Engineer: The target is Immunity protein 50 from Pseudomonas: MWTSAISNKKQWTSIFGETYSPSSMRTSYVMLDGNSICIKLSSKIEQAVPKKWLTKNYNEYAFQLYIVDIENFNVENFNFSGTTTLTIEGKSSDYKITIKFENNCVVTCQAKNISIANITAYNNDGAV

The starting design is a 63-residue minibinder: NPHHLQLNDNPDNPVYYDTKTKKFFLDLDEPGEPDYVYWTEQDAKEFAISNGLLSRFYELISQ

Modelled complex:
């Protein structure tokens, strides 16, 4: 469960509980910022969420994942889009991260820290 | 409430600072249990760092 590696996980667990990890995610973009990256990810709402979200009939949420102090960054089959899976191994200051996107795109890196920002919710009916 | 100052600009999961009690909290409604999730100052600081809100965080605690 990759969410257990989040350094500031209180905001995540306050909203989703201690045992939640999204079953699938989609990437909107990846932004490079010095020796760090930010990935904009979204997932469908599939479990109990805050009452405020239920009363607005939100069906999707998004957040930014920061991978910080990257030392070894490799990309195969460059395509930072679509269905995304994330595997994090190791411990703080020594994470080994694998990110898989569509079309056999694979990113691997080592990083010191994982954090999350800007959790938002909305209604996405497939956009017309 | 004039004593609840908002840390972030997110209406869906707002974080407030209570200037009377000097405590941060996430304002969540749950079915059957409308309540606040209180955060430590360290929890709020880590949230502020990751969300680019450190200046606002220090402004709030200086009240």
């Amino acid at each position: 469960m990759w969410t257990s590696a989040i350094s500031n996980k209180k905001q995540w667990t306050s909203i989703f509980g201690e045992t939640y990890s999204p079953s699938s995610m989609r990437t909107s973009y990846v932004m490079l910022d010095g020796n760090s990256i930010c990935i904009k990810l979204s997932s469908k709402i599939e479990q109990a969420v805050p009452k405020k979200w239920l009363t607005k009939n939100y069906n999707e949420y998004a957040f930014q994942l920061y991978i910080v102090d990257i030392e070894n960054f490799n990309v195969e089959n460059f395509n930072f889009s679509g269905t995304t899976t994330l595997t994090i191994e190791g411990k703080s200051s020594d994470y080994k991260i694998t990110i898989k996107f569509e079309n056999n795109c694979v990113v691997t890196c080592q990083a010191k820290n994982i954090s999350i920002a800007n959790i938002t919710a909305y209604n996405n009916d497939g956009a017309v | 409430n004039p004593h609840h100052l908002q840390l972030n600009d997110n209406p869906d999961n707002p974080v407030y600072y209570d200037t009377k009690t000097k405590k941060f909290f996430l304002d969540l409604d749950e079915p059957g249990e409308p309540d606040y999730v209180y955060w430590t100052e360290q929890d709020a600081k880590e949230f502020a760092i990751s969300n680019g809100l450190l200046s606002r965080f220090y402004e709030l605690i200086s009240q």

How does it sit?

Analyst: All structures and binding outcomes here are computed predictions, not laboratory measurements. In the binder's first helix, D43 rests against target K10 and F47 against Q11. Binder S50 hydrogen-bonds to target N8 and the I116 backbone, while N51 lies against A117 and bonds to the N118 backbone.

In the binder's loops, W39 covers target K10 and Q11 and bonds to S14, N10 and N13 bond to the I119 backbone, D12 engages W53, K56 and Y58, and L28 meets P50. Binder L26, on a strand, touches target S14.

Engineer: What does the binder substitution N51Y do?

Analyst: It ranks worse. The helix asparagine fits against target A117 and bonds to the N118 backbone, whereas tyrosine gives no reliable placement of the binder. The ring may be too large for that site.

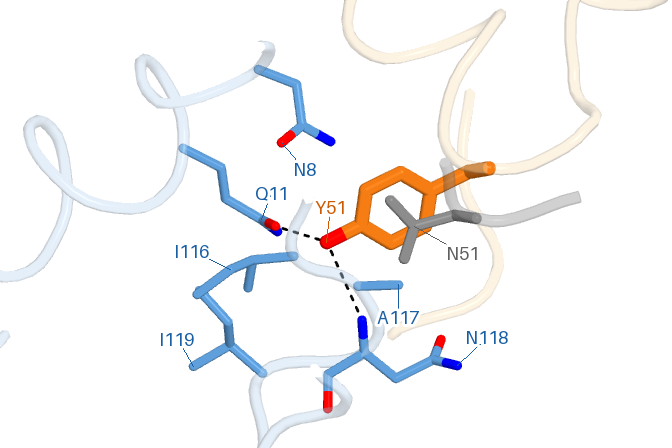
N51Y near target N8, Q11 and I116 to I119, with the old side chain gray, the new one orange and target residues blue. Throughout, dashed lines are the polar contacts of just the one model drawn; only those that persist from model to model count as bonds in the text.

Engineer: And P31D?

Analyst: The ranking hardly moves, so proline stays. Neither residue at this loop position keeps a contact with the target. Binder D12 loses its backbone hydrogen bond to target W53, at no evident cost.

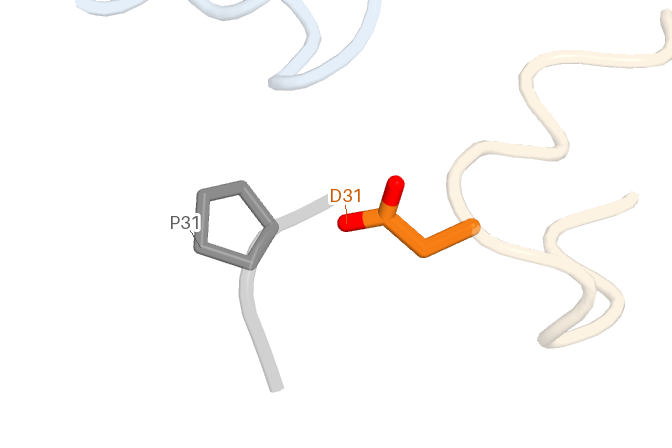
P31D, with the old binder laid onto the new pose and no target residue near enough to draw.

Engineer: What about L26V with E46G?

Analyst: That design is expected to be a far weaker binder. Originally, strand residue L26 touches target S14 and helix residue E46 grazes S7 and N8; afterwards the pose is uncertain. Valine has less reach and glycine can loosen a helix, but neither can be singled out.

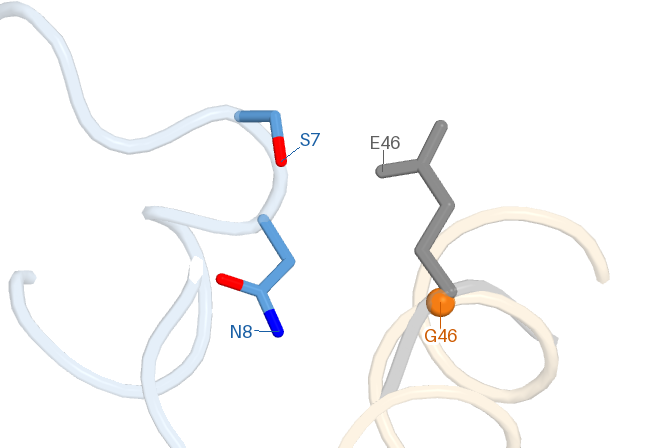
E46G laid onto the earlier design's pose, beside target S7 and N8.

Engineer: How do V37Q and D43E fare together?

Analyst: They rank about level with the start and are not kept. On the strand, Q37 reaches target S14, which valine only brushes. On the helix, E43 preserves the negative charge against target K10. Binder D12 loses its salt bridge to target K56, so gain and loss may cancel.

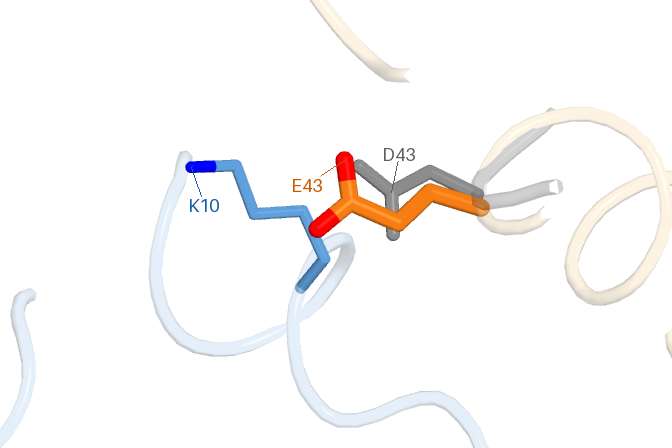
D43E beside target K10.

Engineer: And W39F with N51Y?

Analyst: The pair is predicted to destabilize the complex greatly, leaving no dependable pose. Phenylalanine lacks the ring NH that tryptophan can offer target S14, and tyrosine replaces the amide that bonds to N118. Since N51Y alone costs less, W39F probably adds to the damage.

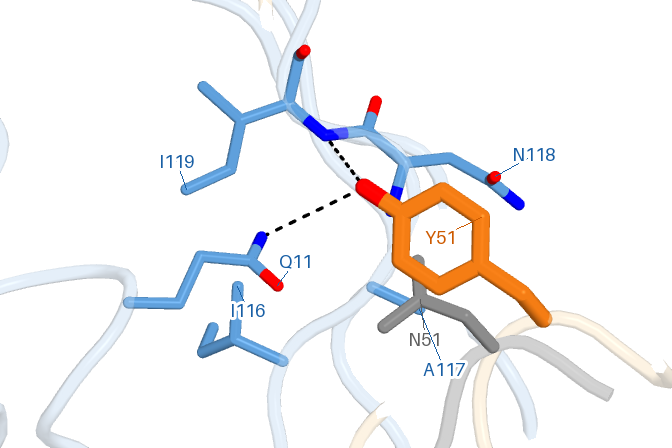
N51Y with target Q11 and I116 to I119.

Engineer: What happens with P31A?

Analyst: There is no real change in rank, and the start remains the working design. Alanine, like proline and aspartate, finds no lasting partner, and binder D12 again loses its bond to target W53. This loop position seems tolerant.

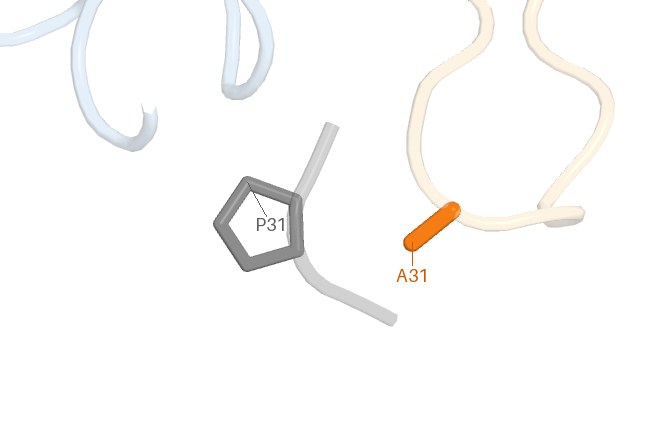
P31A, with the old binder laid onto the new pose and no target residue within drawing range.

Engineer: And P11K?

Analyst: It ranks about the same and is set aside. Proline only skims target K52, while the lysine's backbone hydrogen-bonds to it. In the same loop, binder D12 switches its backbone bond from target W53 to K52. The extra bonding brings no clear benefit.

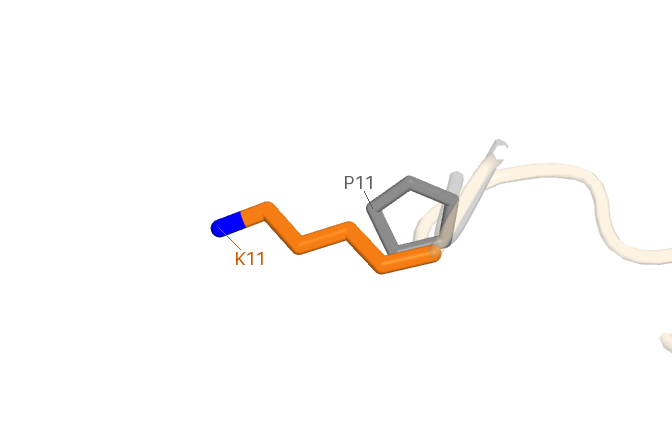
P11K, with no target residue close enough to draw.

Engineer: What does D29G do?

Analyst: It ranks far better and becomes the working design. Aspartate hardly reaches target K52, but glycine bonds to it through the backbone. Glycine allows conformations that other residues disfavor, which may let this loop settle against the target. Binder D12 moves its backbone bond from target W53 to K52, N13 leaves I15 to rest against and bond with W53, and L26 releases S14.

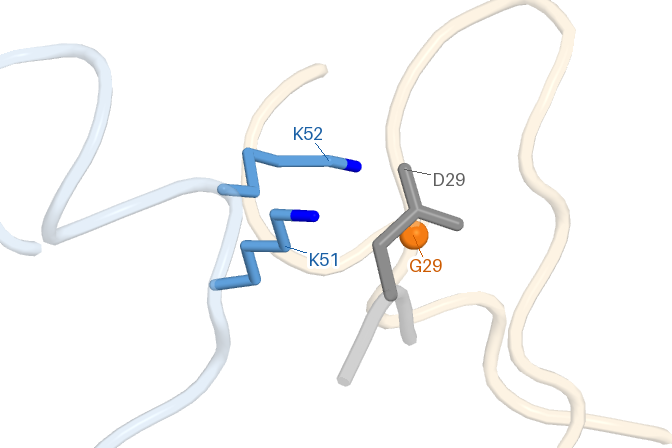
D29G near target K51 and K52.

Engineer: With G29 in place, what about W39E?

Analyst: This is expected to be a much weaker binder. Tryptophan spreads across target K10 and Q11 and bonds to S14; glutamate yields no trustworthy pose. A negative charge near a lysine apparently cannot replace that broad ring.

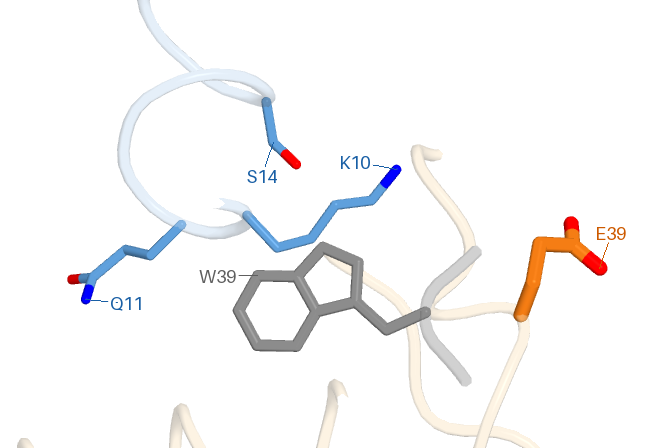
W39E laid onto the earlier design's pose, with target K10, Q11 and S14.

Engineer: And V37N?

Analyst: It ranks worse. In the working design V37 sits against target S14, which asparagine scarcely reaches. Binder L28 gains contact with target I15, but N13 loses its packing against W53 and G29 its bond to K52. Glutamine is tolerated in the earlier pair, so fit may matter more than polarity.

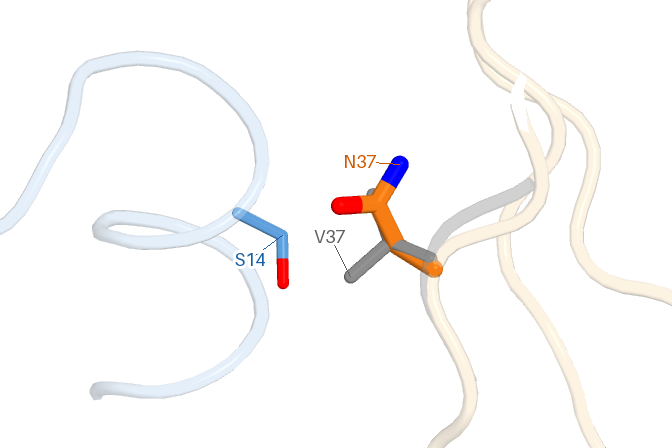
V37N beside target S14.

Engineer: How about D27Y with E46V?

Analyst: Together they are predicted to destabilize the complex severely. Strand residue D27 has a backbone bond to target K52 that tyrosine fails to keep. V46 does lean on target N8, but binder D12 loses its salt bridge to K56, G29 its bond to K52, and S50 its bond to I116. Either substitution could be responsible.

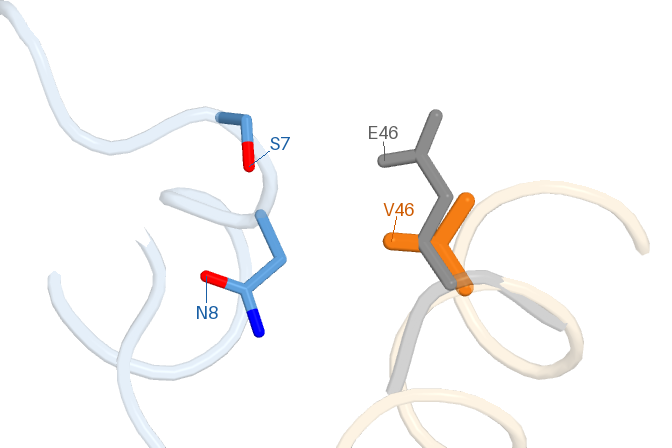
E46V beside target S7 and N8.

Engineer: What about N51K?

Analyst: That design ranks far worse. Lysine bonds to the target I116 backbone, giving up asparagine's hold on A117 and N118. Binder N10, P11 and D12 also lose links to target I119, K52 and K56, respectively. Taken with tyrosine, this suggests the site favors a compact amide.

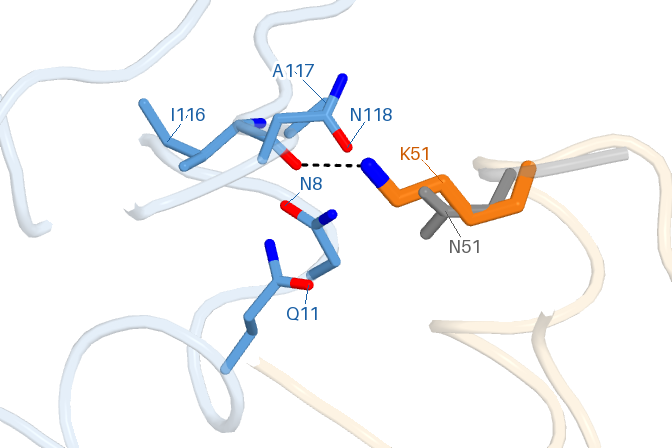
N51K, with the old binder laid onto the new pose, near target N8, Q11 and I116 to N118.

Engineer: And E46Q?

Analyst: Predicted binding is essentially unchanged, so glutamate stays. Both side chains merely brush target S7 and N8, suggesting that the charge matters little. Binder P11 loses its backbone bond to target K52 without apparent penalty.

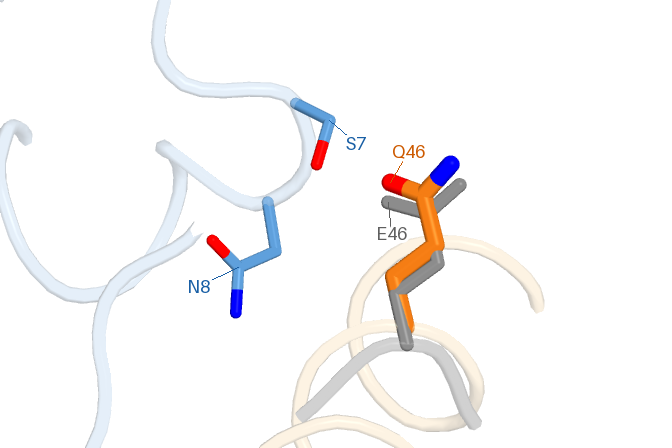
E46Q beside target S7 and N8.

Engineer: How does L28W fare?

Analyst: It is expected to be a weaker binder. Leucine rests on target P50; tryptophan also reaches S14, I15 and V49 and bonds to the S14 backbone, while binder S50 gains a bond to Q11. However, binder D12 and G29 lose their bonds to target K52, and N13 its packing against W53. The bulky ring may displace those loops.

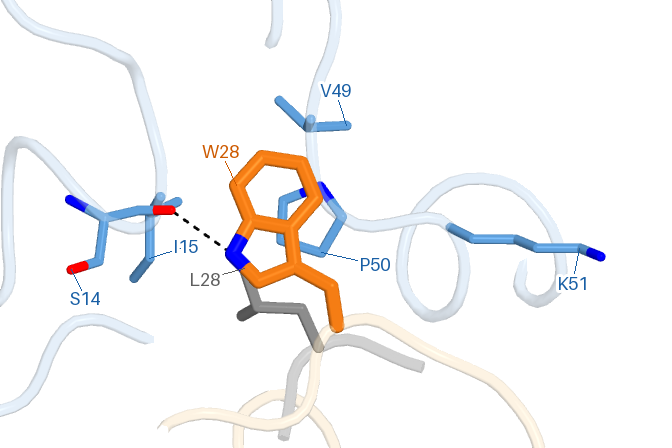
L28W among target S14, I15, V49, P50 and K51.

Engineer: And F47V?

Analyst: The design ranks worse. Both residues contact target Q11 from the helix, though valine offers less surface, which may shift the binder. Binder D12, N13 and L26 regain starting contacts with target W53, I15 and S14, while D12 loses its links to K52 and K56, and N13 its bond to W53.

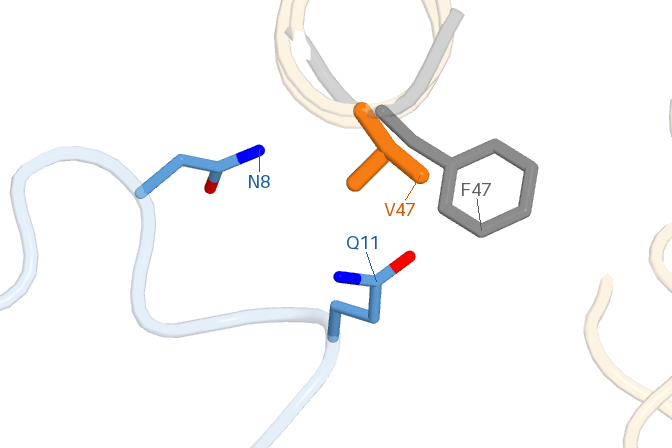
F47V near target N8 and Q11.

Engineer: What about N10D with Y38F?

Analyst: The pair is predicted to stabilize the complex, and both enter the working design. The contacts do not explain why. Loop residue D10 gives up asparagine's bond to the target I119 backbone, and strand residue 38 only grazes target K10 either way. Binder P11 and N13 also lose bonds to target K52 and I119. Neither substitution can take the credit alone.

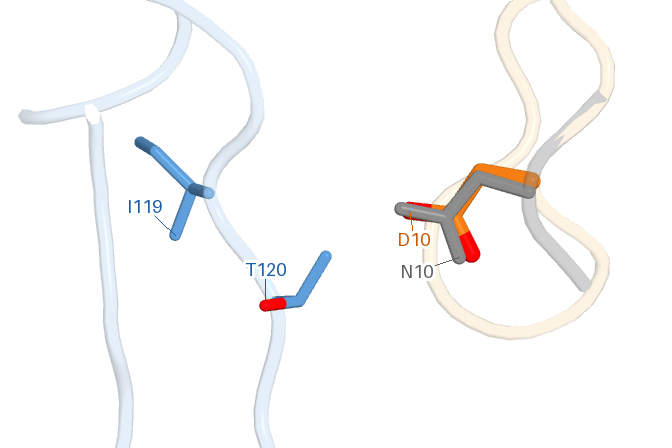
N10D near target I119 and T120.

Engineer: And S50G?

Analyst: It ranks better and is kept. Serine bonds to target N8 and the I116 backbone, while glycine only lightly touches N8, I116 and A117. Removing the side chain might ease the helix's fit, but the contacts do not establish that.

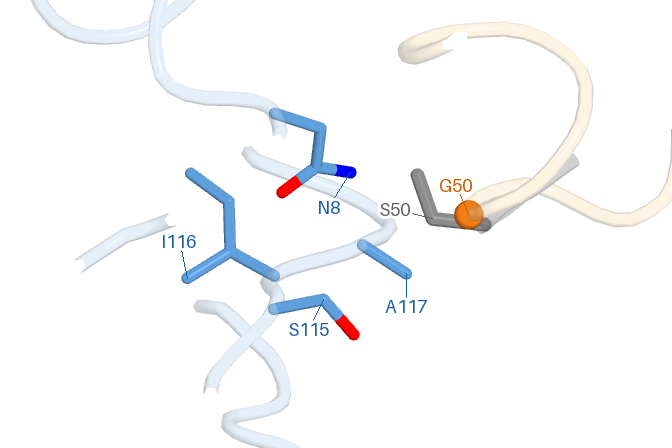
S50G near target N8, S115, I116 and A117.

Engineer: Which design is best overall?

Analyst: The one carrying N10D, D29G, Y38F and S50G. It ranks far better than the start, and its interface is predicted with confidence: NPHHLQLNDDPDNPVYYDTKTKKFFLDLGEPGEPDYVFWTEQDAKEFAIGNGLLSRFYELISQ

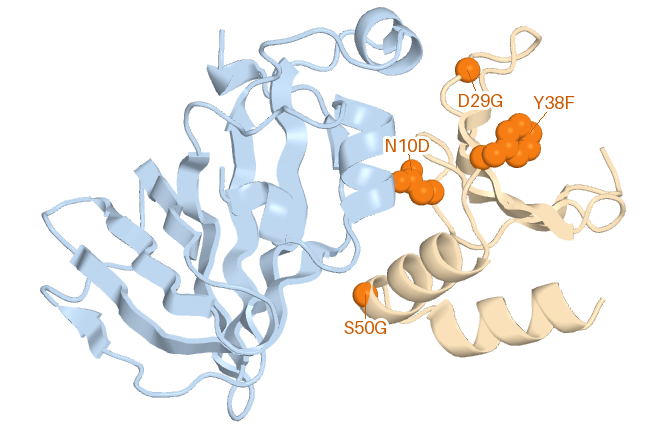
The final complex, with the target pale blue, the binder pale orange and side chains that differ from the start as orange spheres.

Engineer: What does this target want from a binder?

Analyst: The predictions favor a backbone that can bond to target K52, here through binder D12, D27 and G29, with glycine preferred over aspartate at 29. Nearby, acidic binder D12 pairs with target K56 and bonds to Y58, the N13 amide meets W53, and E30 lies along K51, K52 and T55. Leucine at binder 28 is favored over tryptophan against target P50.

They also favor aromatic binder residues over the target's K10 and Q11, with W39 covering both and F47 on Q11. An acidic residue at binder 43 suits target K10, V37 suits S14, and the compact N51 suits A117 and the N118 backbone. Glycine is favored over serine at binder 50, and D10 with F38 as a pair, while binder 11 and 31 tolerate the substitutions tried, and 46 accepts glutamine.

They disfavor replacing binder W39, enlarging N51 or L28, shrinking F47, and asparagine at 37, as well as L26V with E46G and D27Y with E46V. Added local contact is a poor guide when the surrounding loops lose their hold.